# A nanobody against a Pelotomaculum helicase-domain protein

The starting design is a nanobody (VHH) set against an ERCC3/RAD25/XPB helicase C-terminal domain-containing protein from Pelotomaculum. All structures and outcomes here are computed rather than measured, so real binding may differ.

Target sequence: MARADGKGNLVFALIGPKWYEILPRTLERLGFQIPVTCYEIKVPLEGVDKEKYENERNWRKLRRIAAGNKRKKSILSHLLAAFWTKKVIIVSYYRNLAEEAGNEHQIPVIAKAVVCQYLQQLLDDFNQGKITRLIGTSAIEKLPVENCEIMIALSYQQGSKREEYLRLGKIIKNNRRVNRGFLYSLVSAKSIEEEDYSKRRRWLINYGYRYRILSVEELLEGDITDEAD

Starting nanobody: QVQLQESGGGLVQAGGSLRLSCAASGRTDSIFAMGWFRQAPGTEREFVAAILWSGGTTYYADSVKGRFTISIDKAKNTVYLQMNSLKPEDTAVYYCAARGPQQPGGGNDYWGQGTQVTVSS

Predicted complex (target, then binder):
């Protein structure tokens, strides 16, 4: 029988086919996982994107418009510059948005988890530090990626929330100069993305991740990127 | 394939100004960002400023905001760092950096050899 009150020790009991989850803060205290701070960046929809969003009724198209918020491109560029020397993974649910970012920033894009010689070379190079940037769809979350310091989510849609957030915590690693990992989520303000991220926010907080919500202005003032150093 | 050469360092009195230059040569057509870093003896290299090649967006460390200005001249493949109101704690070797494509076989981060800036009180 296990308590969910954060005491840090779970009694491992096999009751039929079930086993119990160990909380991230317990793993941190036991030294198995570095601390992770999650930032949710509220990105306004503006101009043409706002007009398209306000004139659309189909929920799938609304998600695509919000995910494709062009203001997110400038924020991504800011983060990549601020984290110049850090190993960064960028994730996008939409393949076309991942490929657009990859072309703009000259970063390899992983859209399939099918291992081939090219993919294996990318993974080896990233894990060894020979390259410091990768972009992926959700497929990258299933790959053996190591020593990622910063993860930037351009969009995220429905999946196993608990499993995916635990997996993100495993691939976000600190290097020896910074003893924590960071997740930056770019969320289109006043859009369907806020609902999706509010559910993820609750899961992340309940599992013990540090969580902050920022405006674009707060992010651009530089205070938060300095913490990742 | 990209070579970076810094210039413009030197000795300057506190409160003074210097302008650093970094000329890029070689295969510069894929550079998408350039920046400046610095390292004082006994410390790690720290970020100073960066600029995106296409959009011209600039980024600064908090310690230099308002005093330093980064700019580019695309025709000369050169990035500049105008340093005003210099303080003794700005004393360091300043390194130019450029970022190109990430690809199998290794990333395309390029570094210059550095230029010394010394600010006396």
């Amino acid at each position: 029988m296990a308590r969910a009150d954060g005491k840090g020790n779970l009694v491992f009991a096999l009751i039929g086919p079930k086993w119990y989850e160990i909380l991230p803060r317990t793993l941190e205290r036991l030294g198995f996982q570095i601390p992770v701070t999650c930032y949710e960046i509220k990105v306004p929809l503006e101009g043409v994107d706002k007009e398209k969003y306000e004139n659309e009724r189909n929920w799938r198209k609304l998600r695509r418009i919000a995910a494709g918020n062009k203001r997110k491109k400038s924020i991504l560029s800011h983060l990549l510059a601020a984290f110049w020397t850090k190993k960064v993974i960028i994730v996008s649910y939409y393949r076309n948005l991942a490929e657009e970012a990859g072309n703009e920033h000259q970063i390899p894009v992983i859209a399939k988890a099918v291992v081939c010689q090219y993919l294996q070379q990318l993974l080896d190079d990233f894990n060894q530090g020979k390259i410091t940037r990768l972009i992926g769809t959700s497929a990258i979350e299933k790959l053996p990626v190591e020593n990622c310091e910063i993860m930037i989510a351009l969009s995220y849609q429905q999946g196993s929330k608990r499993e995916e957030y635990l997996r993100l915590g495993k691939i976000i690693k600190n290097n020896r100069r910074v003893n924590r990992g960071f997740l930056y989520s770019l969320v289109s303000a006043k859009s369907i993305e806020e609902e999706d991220y509010s559910k993820r926010r609750r899961w992340l907080i309940n599992y013990g991740y540090r969580y902050r919500i920022l405006s674009v202005e707060e992010l651009l003032e530089g205070d938060i990127t300095d913490e990742a150093d | 394939q990209v070579q970076l050469q810094e210039s413009g360092g030197g000795l300057v009195q506190a409160g003074g100004s210097l302008r650093l230059s970094c000329a890029a040569s070689g295969r510069t057509d894929s550079i998408f960002a350039m920046g400046w870093f610095r390292q004082a003896p006994g410390t790690e290299r720290e970020f100073v400023a960066a600029i995106l090649w296409s959009g011209g967006t600039t980024y600064y460390a908090d310690s230099v905001k308002g005093r330093f200005t980064i700019s580019i001249d695309k025709a000369k493949n050169t990035v500049y760092l105008q340093m005003n109101s210099l303080k003794p704690e700005d004393t360091a070797v300043y390194y130019c950096a450029a970022r190109g494509p990430q690809q199998p076989g290794g990333g395309n981060d390029y570094w210059g050899q550095g230029t010394q800036v010394t600010v006396s009180s």

Numbering runs sequentially along each chain, without an antibody scheme. The binder surrounds target Trp84 with Ala33, Phe37, Ala50, Ala97 and Arg99. Its Phe32 rests on target His105, and its Tyr59 on the target helix carrying His78 and Ala81. Its CDR3 loop stretches past target Gln106 and Ile131 to the helix bearing Tyr118, Gln121, Leu122 and Asp125.

Each mutant is made from the best design so far, called the parent sequence, and compared with it.

## CDR3 across the target surface

What does R99L/P104R do? This mutant is predicted to bind far worse. In the parent sequence, Arg99 lies against target Trp84 and hydrogen-bonds to its backbone, while Pro104 sits on target Tyr118, Gln121 and Leu122. Leucine removes a positive charge near target Arg133, but its side chain cannot hydrogen-bond, and arginine replaces a compact ring with a long, charged chain. The mutant cannot be placed reliably, and either edit could be responsible.

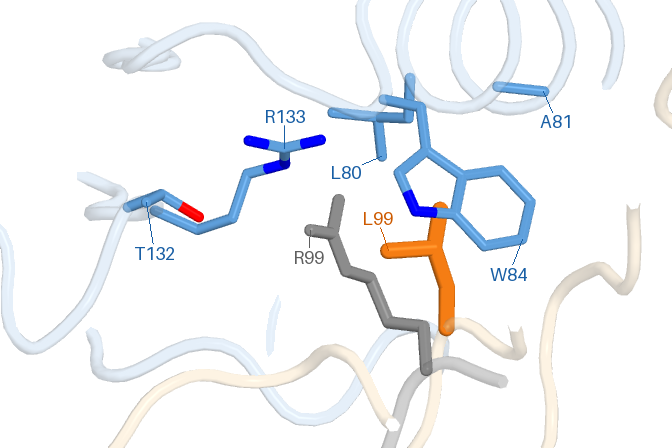
R99L near target Trp84 and Arg133, with the old side chain gray, the new one orange and target residues blue. The close-ups each come from a single predicted structure, whose polar contacts are dashed; the description keeps to bonds found in a majority of the models.

How does Q102H fare? The calculation strongly disfavors it. Binder Gln102 hydrogen-bonds to the backbone of target Gln106, Thr132 and Arg133, and nestles against Pro108 and Ile131. With histidine, no convincing binding arrangement emerges, perhaps because a rigid ring cannot reproduce the reach of glutamine's flexible amide.

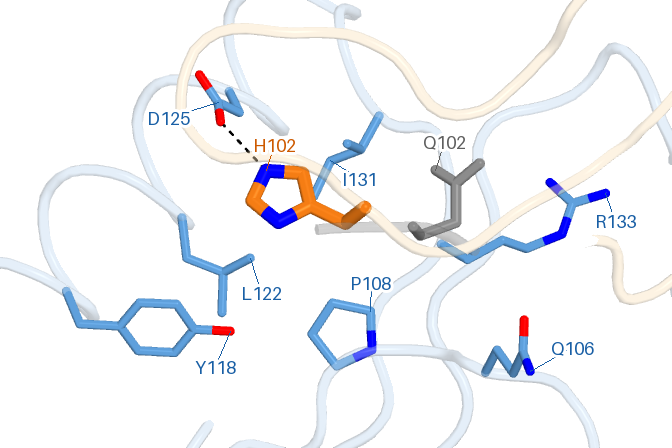
Q102H among target Gln106, Pro108, Ile131 and Arg133.

What about two lysines, P101K/Q102K? The pair is predicted to be very harmful, and the binder's position becomes uncertain. Binder Pro101, which touches target Gln106, is replaced along with the Gln102 amide. Added positive charge near target Arg133 may compound the loss.

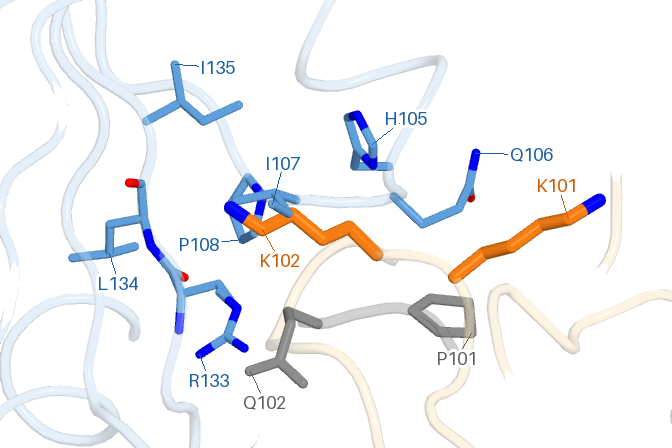
P101K/Q102K laid onto the parent's pose, near target Gln106, Pro108 and Arg133.

## CDR1 and CDR2 near target His105 and Ala81

Does F32Y change anything? It is predicted to be harmless, with no clear gain, and is not kept. Tyrosine preserves the ring contact with target His105 and adds a hydrogen bond to it. A new polar bond may do little more than repay the cost of displacing water.

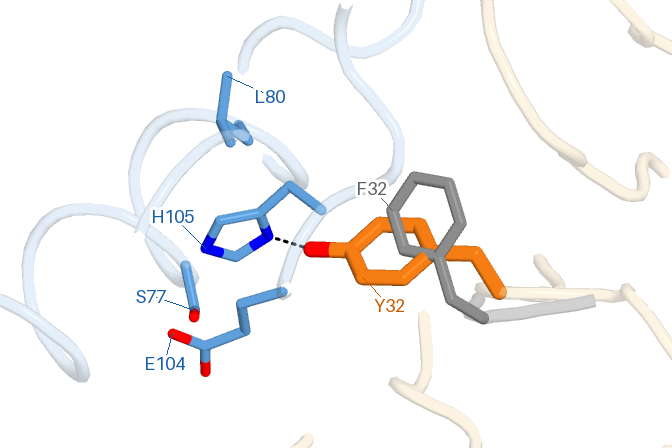
F32Y beside target Glu104 and His105.

What follows from G35K/Y59S? The modelled interface deteriorates severely, leaving no dependable pose. Binder Tyr59 ordinarily covers target His78 and Ala81 and bonds to the His78 backbone, a reach that serine lacks. Binder Gly35 only grazes target Trp84, but lysine there might crowd it. The two effects cannot be separated.

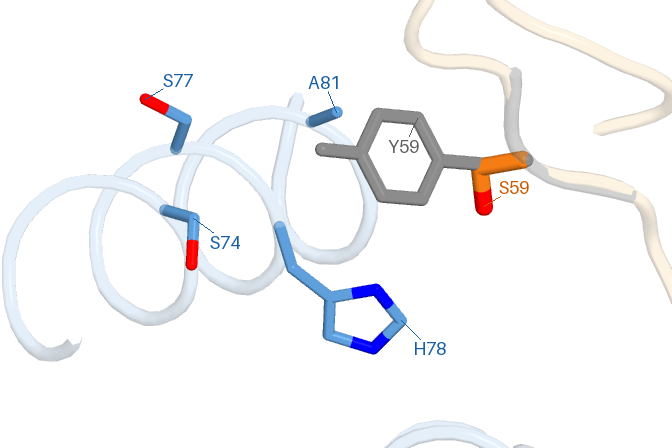
Y59S laid onto the parent's pose, beside target Ser77, His78 and Ala81.

## CDR3 around target Ile131

How does the interface respond to Q103Y? Predicted binding is far worse. Binder Gln103 only brushes target Asp125 and Ile131, yet the tyrosine mutant has no trustworthy placement. Such light contacts do not explain so large an effect.

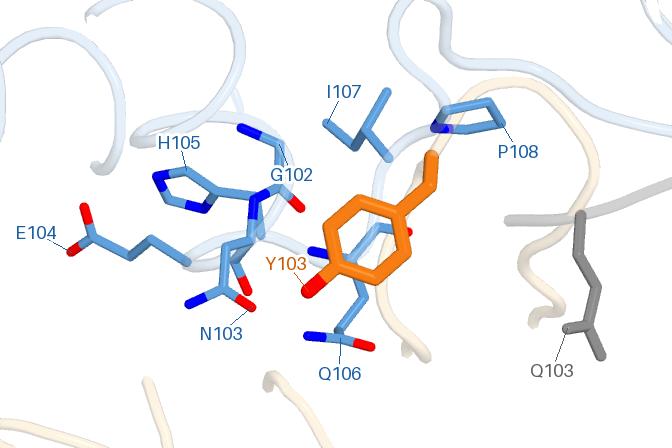
Q103Y laid onto the parent's pose, with target residues Gly102 to Pro108.

What happens with R99I/Q102K? It is heavily disfavored by the calculation, which cannot settle on a complex. Isoleucine cannot make binder Arg99's side-chain bond to the target Trp84 backbone, and lysine substitutes a charge for the amide near target Arg133. Either change could plausibly do the damage.

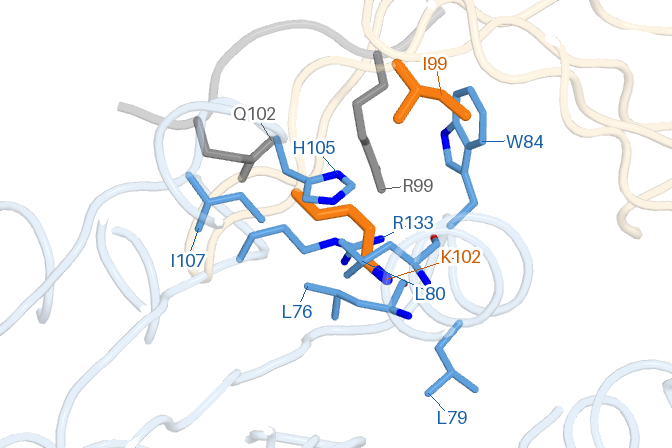
R99I/Q102K laid onto the parent's pose, near target Trp84, His105 and Arg133.

What is the effect of G106W? The mutant is predicted to bind worse. Like glycine, tryptophan only skims target Lys130 and Ile131, so its bulk adds little packing. Binder Gln103 gains a hydrogen bond to target Tyr118, but binder Pro101 leaves target Gln106, and the backbone bond between binder Gly107 and target Lys130 disappears.

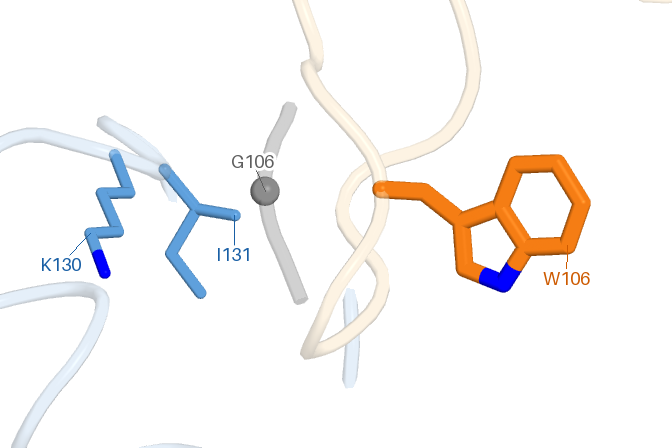
G106W beside target Lys130 and Ile131.

And a smaller side chain, G106V? The modelled interface deteriorates here too. Valine makes only glancing contact with target Ile131. Although binder Phe47 picks up target Ala81 and Ala82, binder Gly107 again loses its bond to target Lys130. The loop may need glycine's backbone freedom at this position.

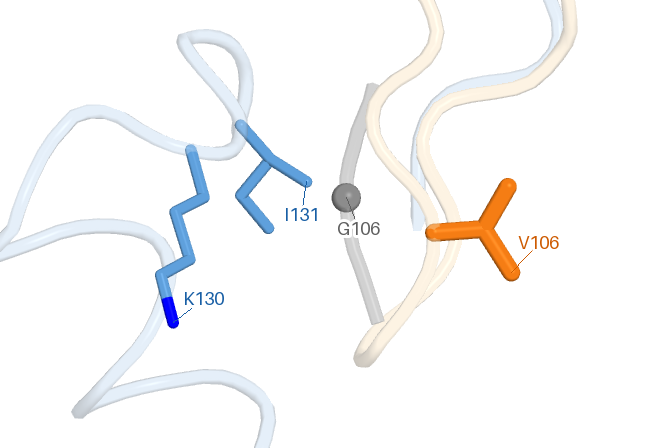
G106V beside target Lys130 and Ile131.

## CDR2 and the length of CDR3

What comes of S54I/N108S? This mutant is predicted to bind better and becomes the parent sequence. Neither original residue has a steady target contact; afterward, Ile54 lightly touches target Gln106 and Ser108 still has none. The binder shifts, bringing its Phe47 onto target Ala81 and Trp84 and its Leu52 onto target His105. Its Phe32 and Tyr59 give up packing against target His105 and His78, respectively, and its Asp62 moves away from the like-charged target Asp223. The gain probably reflects this reseating, though neither edit can be credited alone.

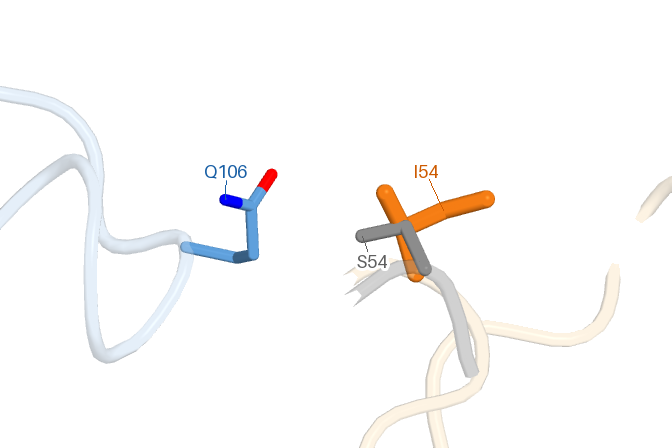
S54I beside target Gln106, with the old binder laid onto the new pose.

How does Q102G/P104R do in this setting? It is predicted to be very harmful, and no reliable pose remains. Glycine removes the side chain with which binder Gln102 reaches target Ile131 and the backbone of Thr132 and Arg133. Arginine again displaces the proline resting on target Tyr118, Gln121 and Leu122, so both CDR3 footholds may suffer.

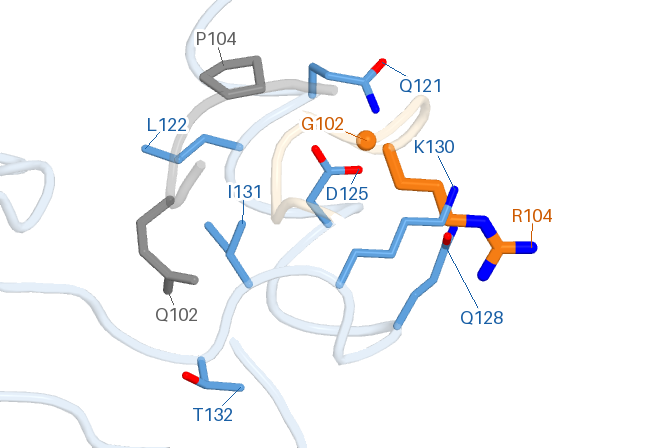
Q102G/P104R laid onto the parent's pose, near target Leu122, Asp125, Ile131 and Thr132.

What does a charged residue, G106R, bring? The calculation disfavors it. Arginine merely grazes target Lys130 and Ile131, forming no salt bridge with target Asp125. Some contacts appear, including binder Phe32 on target His105, but binder Phe47 leaves target Trp84 and binder Leu52 leaves target His105 and Gln106. Aromatic, branched and charged replacements all fall short, which suggests that glycine itself matters.

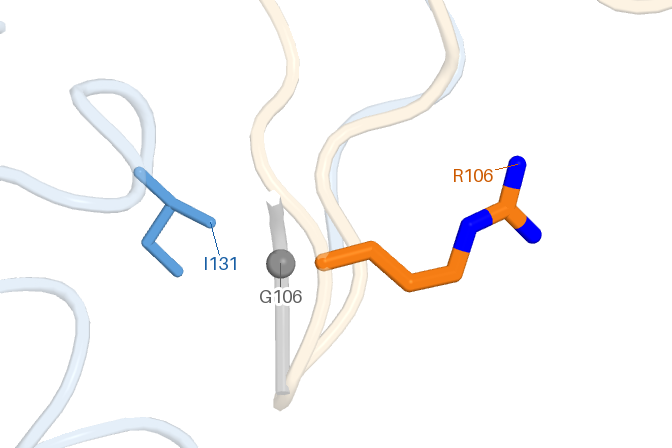
G106R beside target Ile131.

What does A98I do at the base of CDR3? The modelled interface improves, and the edit is carried forward. Neither alanine nor isoleucine steadily touches the target. Further along the loop, binder Gln102 gains a hydrogen bond to target Thr132 and loses its bond to the target Arg133 backbone. The larger side chain may brace CDR3, but the contacts do not establish why it helps.

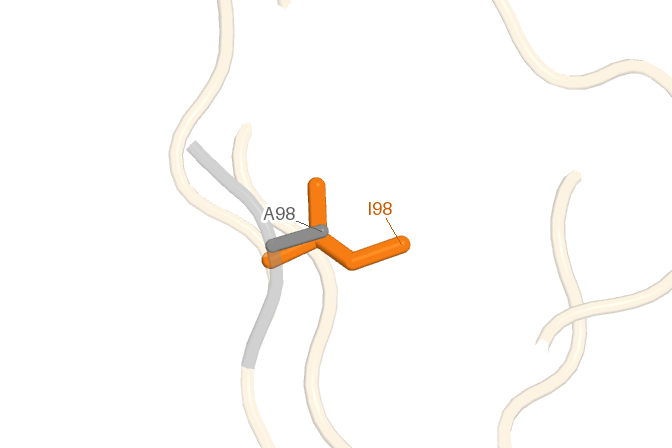
A98I, with no target residue close enough to be drawn.

## Contacts around target Asp125 and His105

How does G105Y/G106R compare? Predicted binding falls sharply, and the binder's placement is unresolved. In the parent sequence, the Gly105 backbone hydrogen-bonds to target Asp125, with Gly106 close by. Large side chains on both glycines may prevent the turn that presents this backbone.

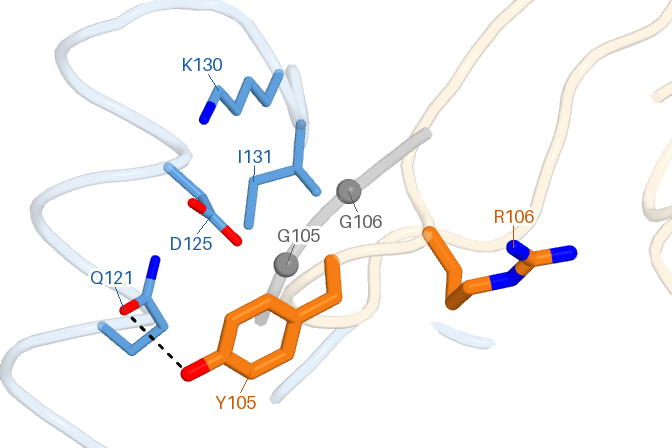
G105Y/G106R near target Gln121, Asp125, Lys130 and Ile131.

What results from F32Y/T57I? The pair is predicted to be helpful, and both edits join the parent sequence. Binder Tyr32 keeps phenylalanine's contact with target Gln106 and adds a hydrogen bond to the target His105 backbone. Binder Ile57 packs against target Glu104, replacing threonine's bond to that residue's backbone, and binder Gln102 regains its bond to the target Arg133 backbone. F32Y alone is neutral in the starting design, so the benefit could come from Ile57, the altered setting or the combination.

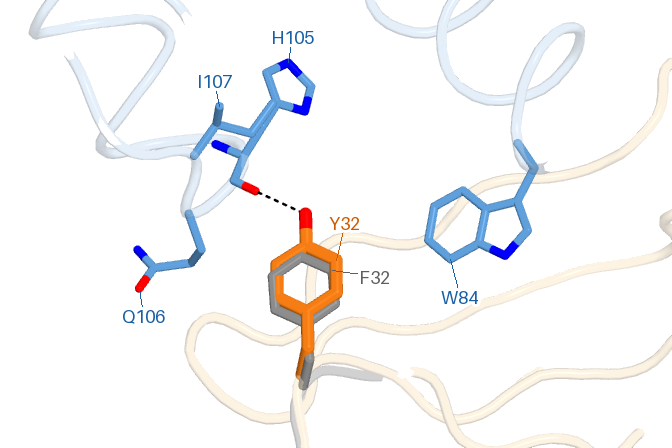
F32Y near target Trp84, His105 and Gln106.

Where does G105E lead? The mutant is predicted to bind far worse. Its backbone bond to target Asp125 survives, but binder Gln103 loses its hydrogen bond to target Tyr118. Glutamate's negative charge near Asp125 is a plausible penalty. Since the mutant carrying tyrosine here also fares poorly, losing glycine's flexibility may matter as well.

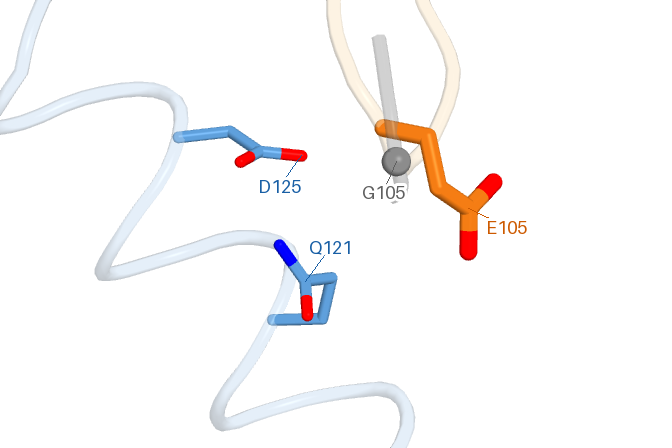
G105E beside target Gln121 and Asp125.

How does R99Q/P104L perform? The calculation strongly disfavors it. Binder Gln99 still lies against target Trp84 but lacks arginine's bond to its backbone, while binder Leu104 meets the same helix residues as proline. Binder Phe47 and Tyr59 both lose contact with target Trp84. A looser hold on that tryptophan or a less rigid CDR3 could account for the decline.

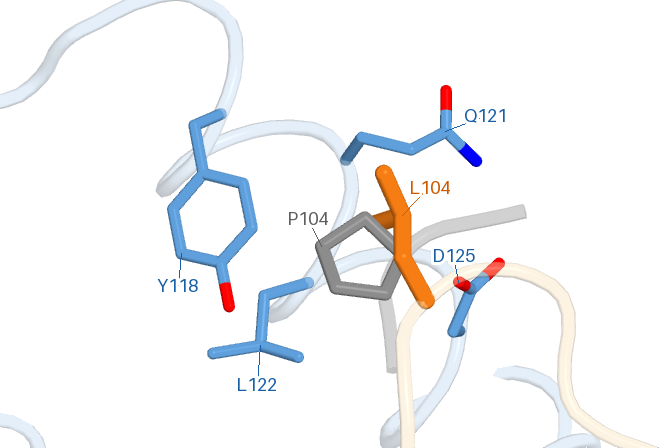
P104L against target Tyr118, Gln121, Leu122 and Asp125.

## What this target wants from a binder

The best design carries F32Y/S54I/T57I/A98I/N108S. Its interface is modelled with confidence, and it is predicted to bind far better than the starting nanobody.

Final sequence: QVQLQESGGGLVQAGGSLRLSCAASGRTDSIYAMGWFRQAPGTEREFVAAILWIGGITYYADSVKGRFTISIDKAKNTVYLQMNSLKPEDTAVYYCAIRGPQQPGGGSDYWGQGTQVTVSS

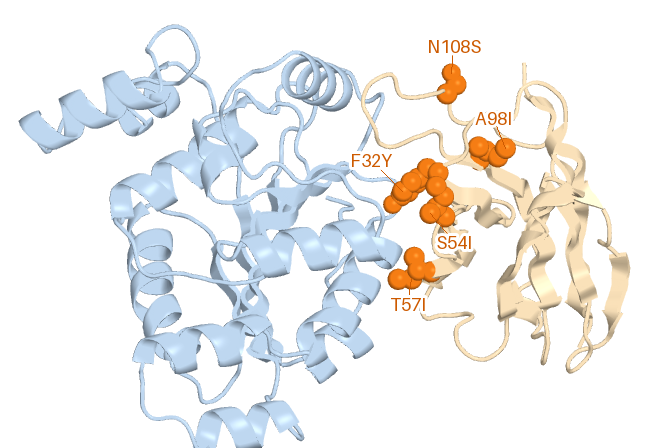
The whole final complex, with the target pale blue, the binder pale orange and side chains that differ from the start as orange spheres.

The predictions favor enclosing target Trp84 with the binder's small Ala33 and Ala50, its aromatic Phe37, Phe47 and Tyr59, and its hydrogen-bonding Arg99. Along target Glu104 to Gln106, they favor nonpolar packing from binder Leu52, Ile54 and Ile57, beside a tyrosine at 32. Isoleucine is also preferred at binder position 98, away from direct contact.

Across the rest of CDR3, the favored pattern is glutamine at 102 for the backbone of target Thr132 and Arg133, glutamine at 103 for target Tyr118, proline at 104 against the target helix, and glycines at 105 and 106 beside target Asp125. The evidence for binder Arg99 and Pro104, like that for Ile54, Ile57 and Ser108, comes only from paired edits. The predictions argue against adding bulk or charge to the CDR3 tip, or giving up the side chains at 99 and 102 that bond to the target's backbone. They favor keeping that tip intact and adjusting the packing around it.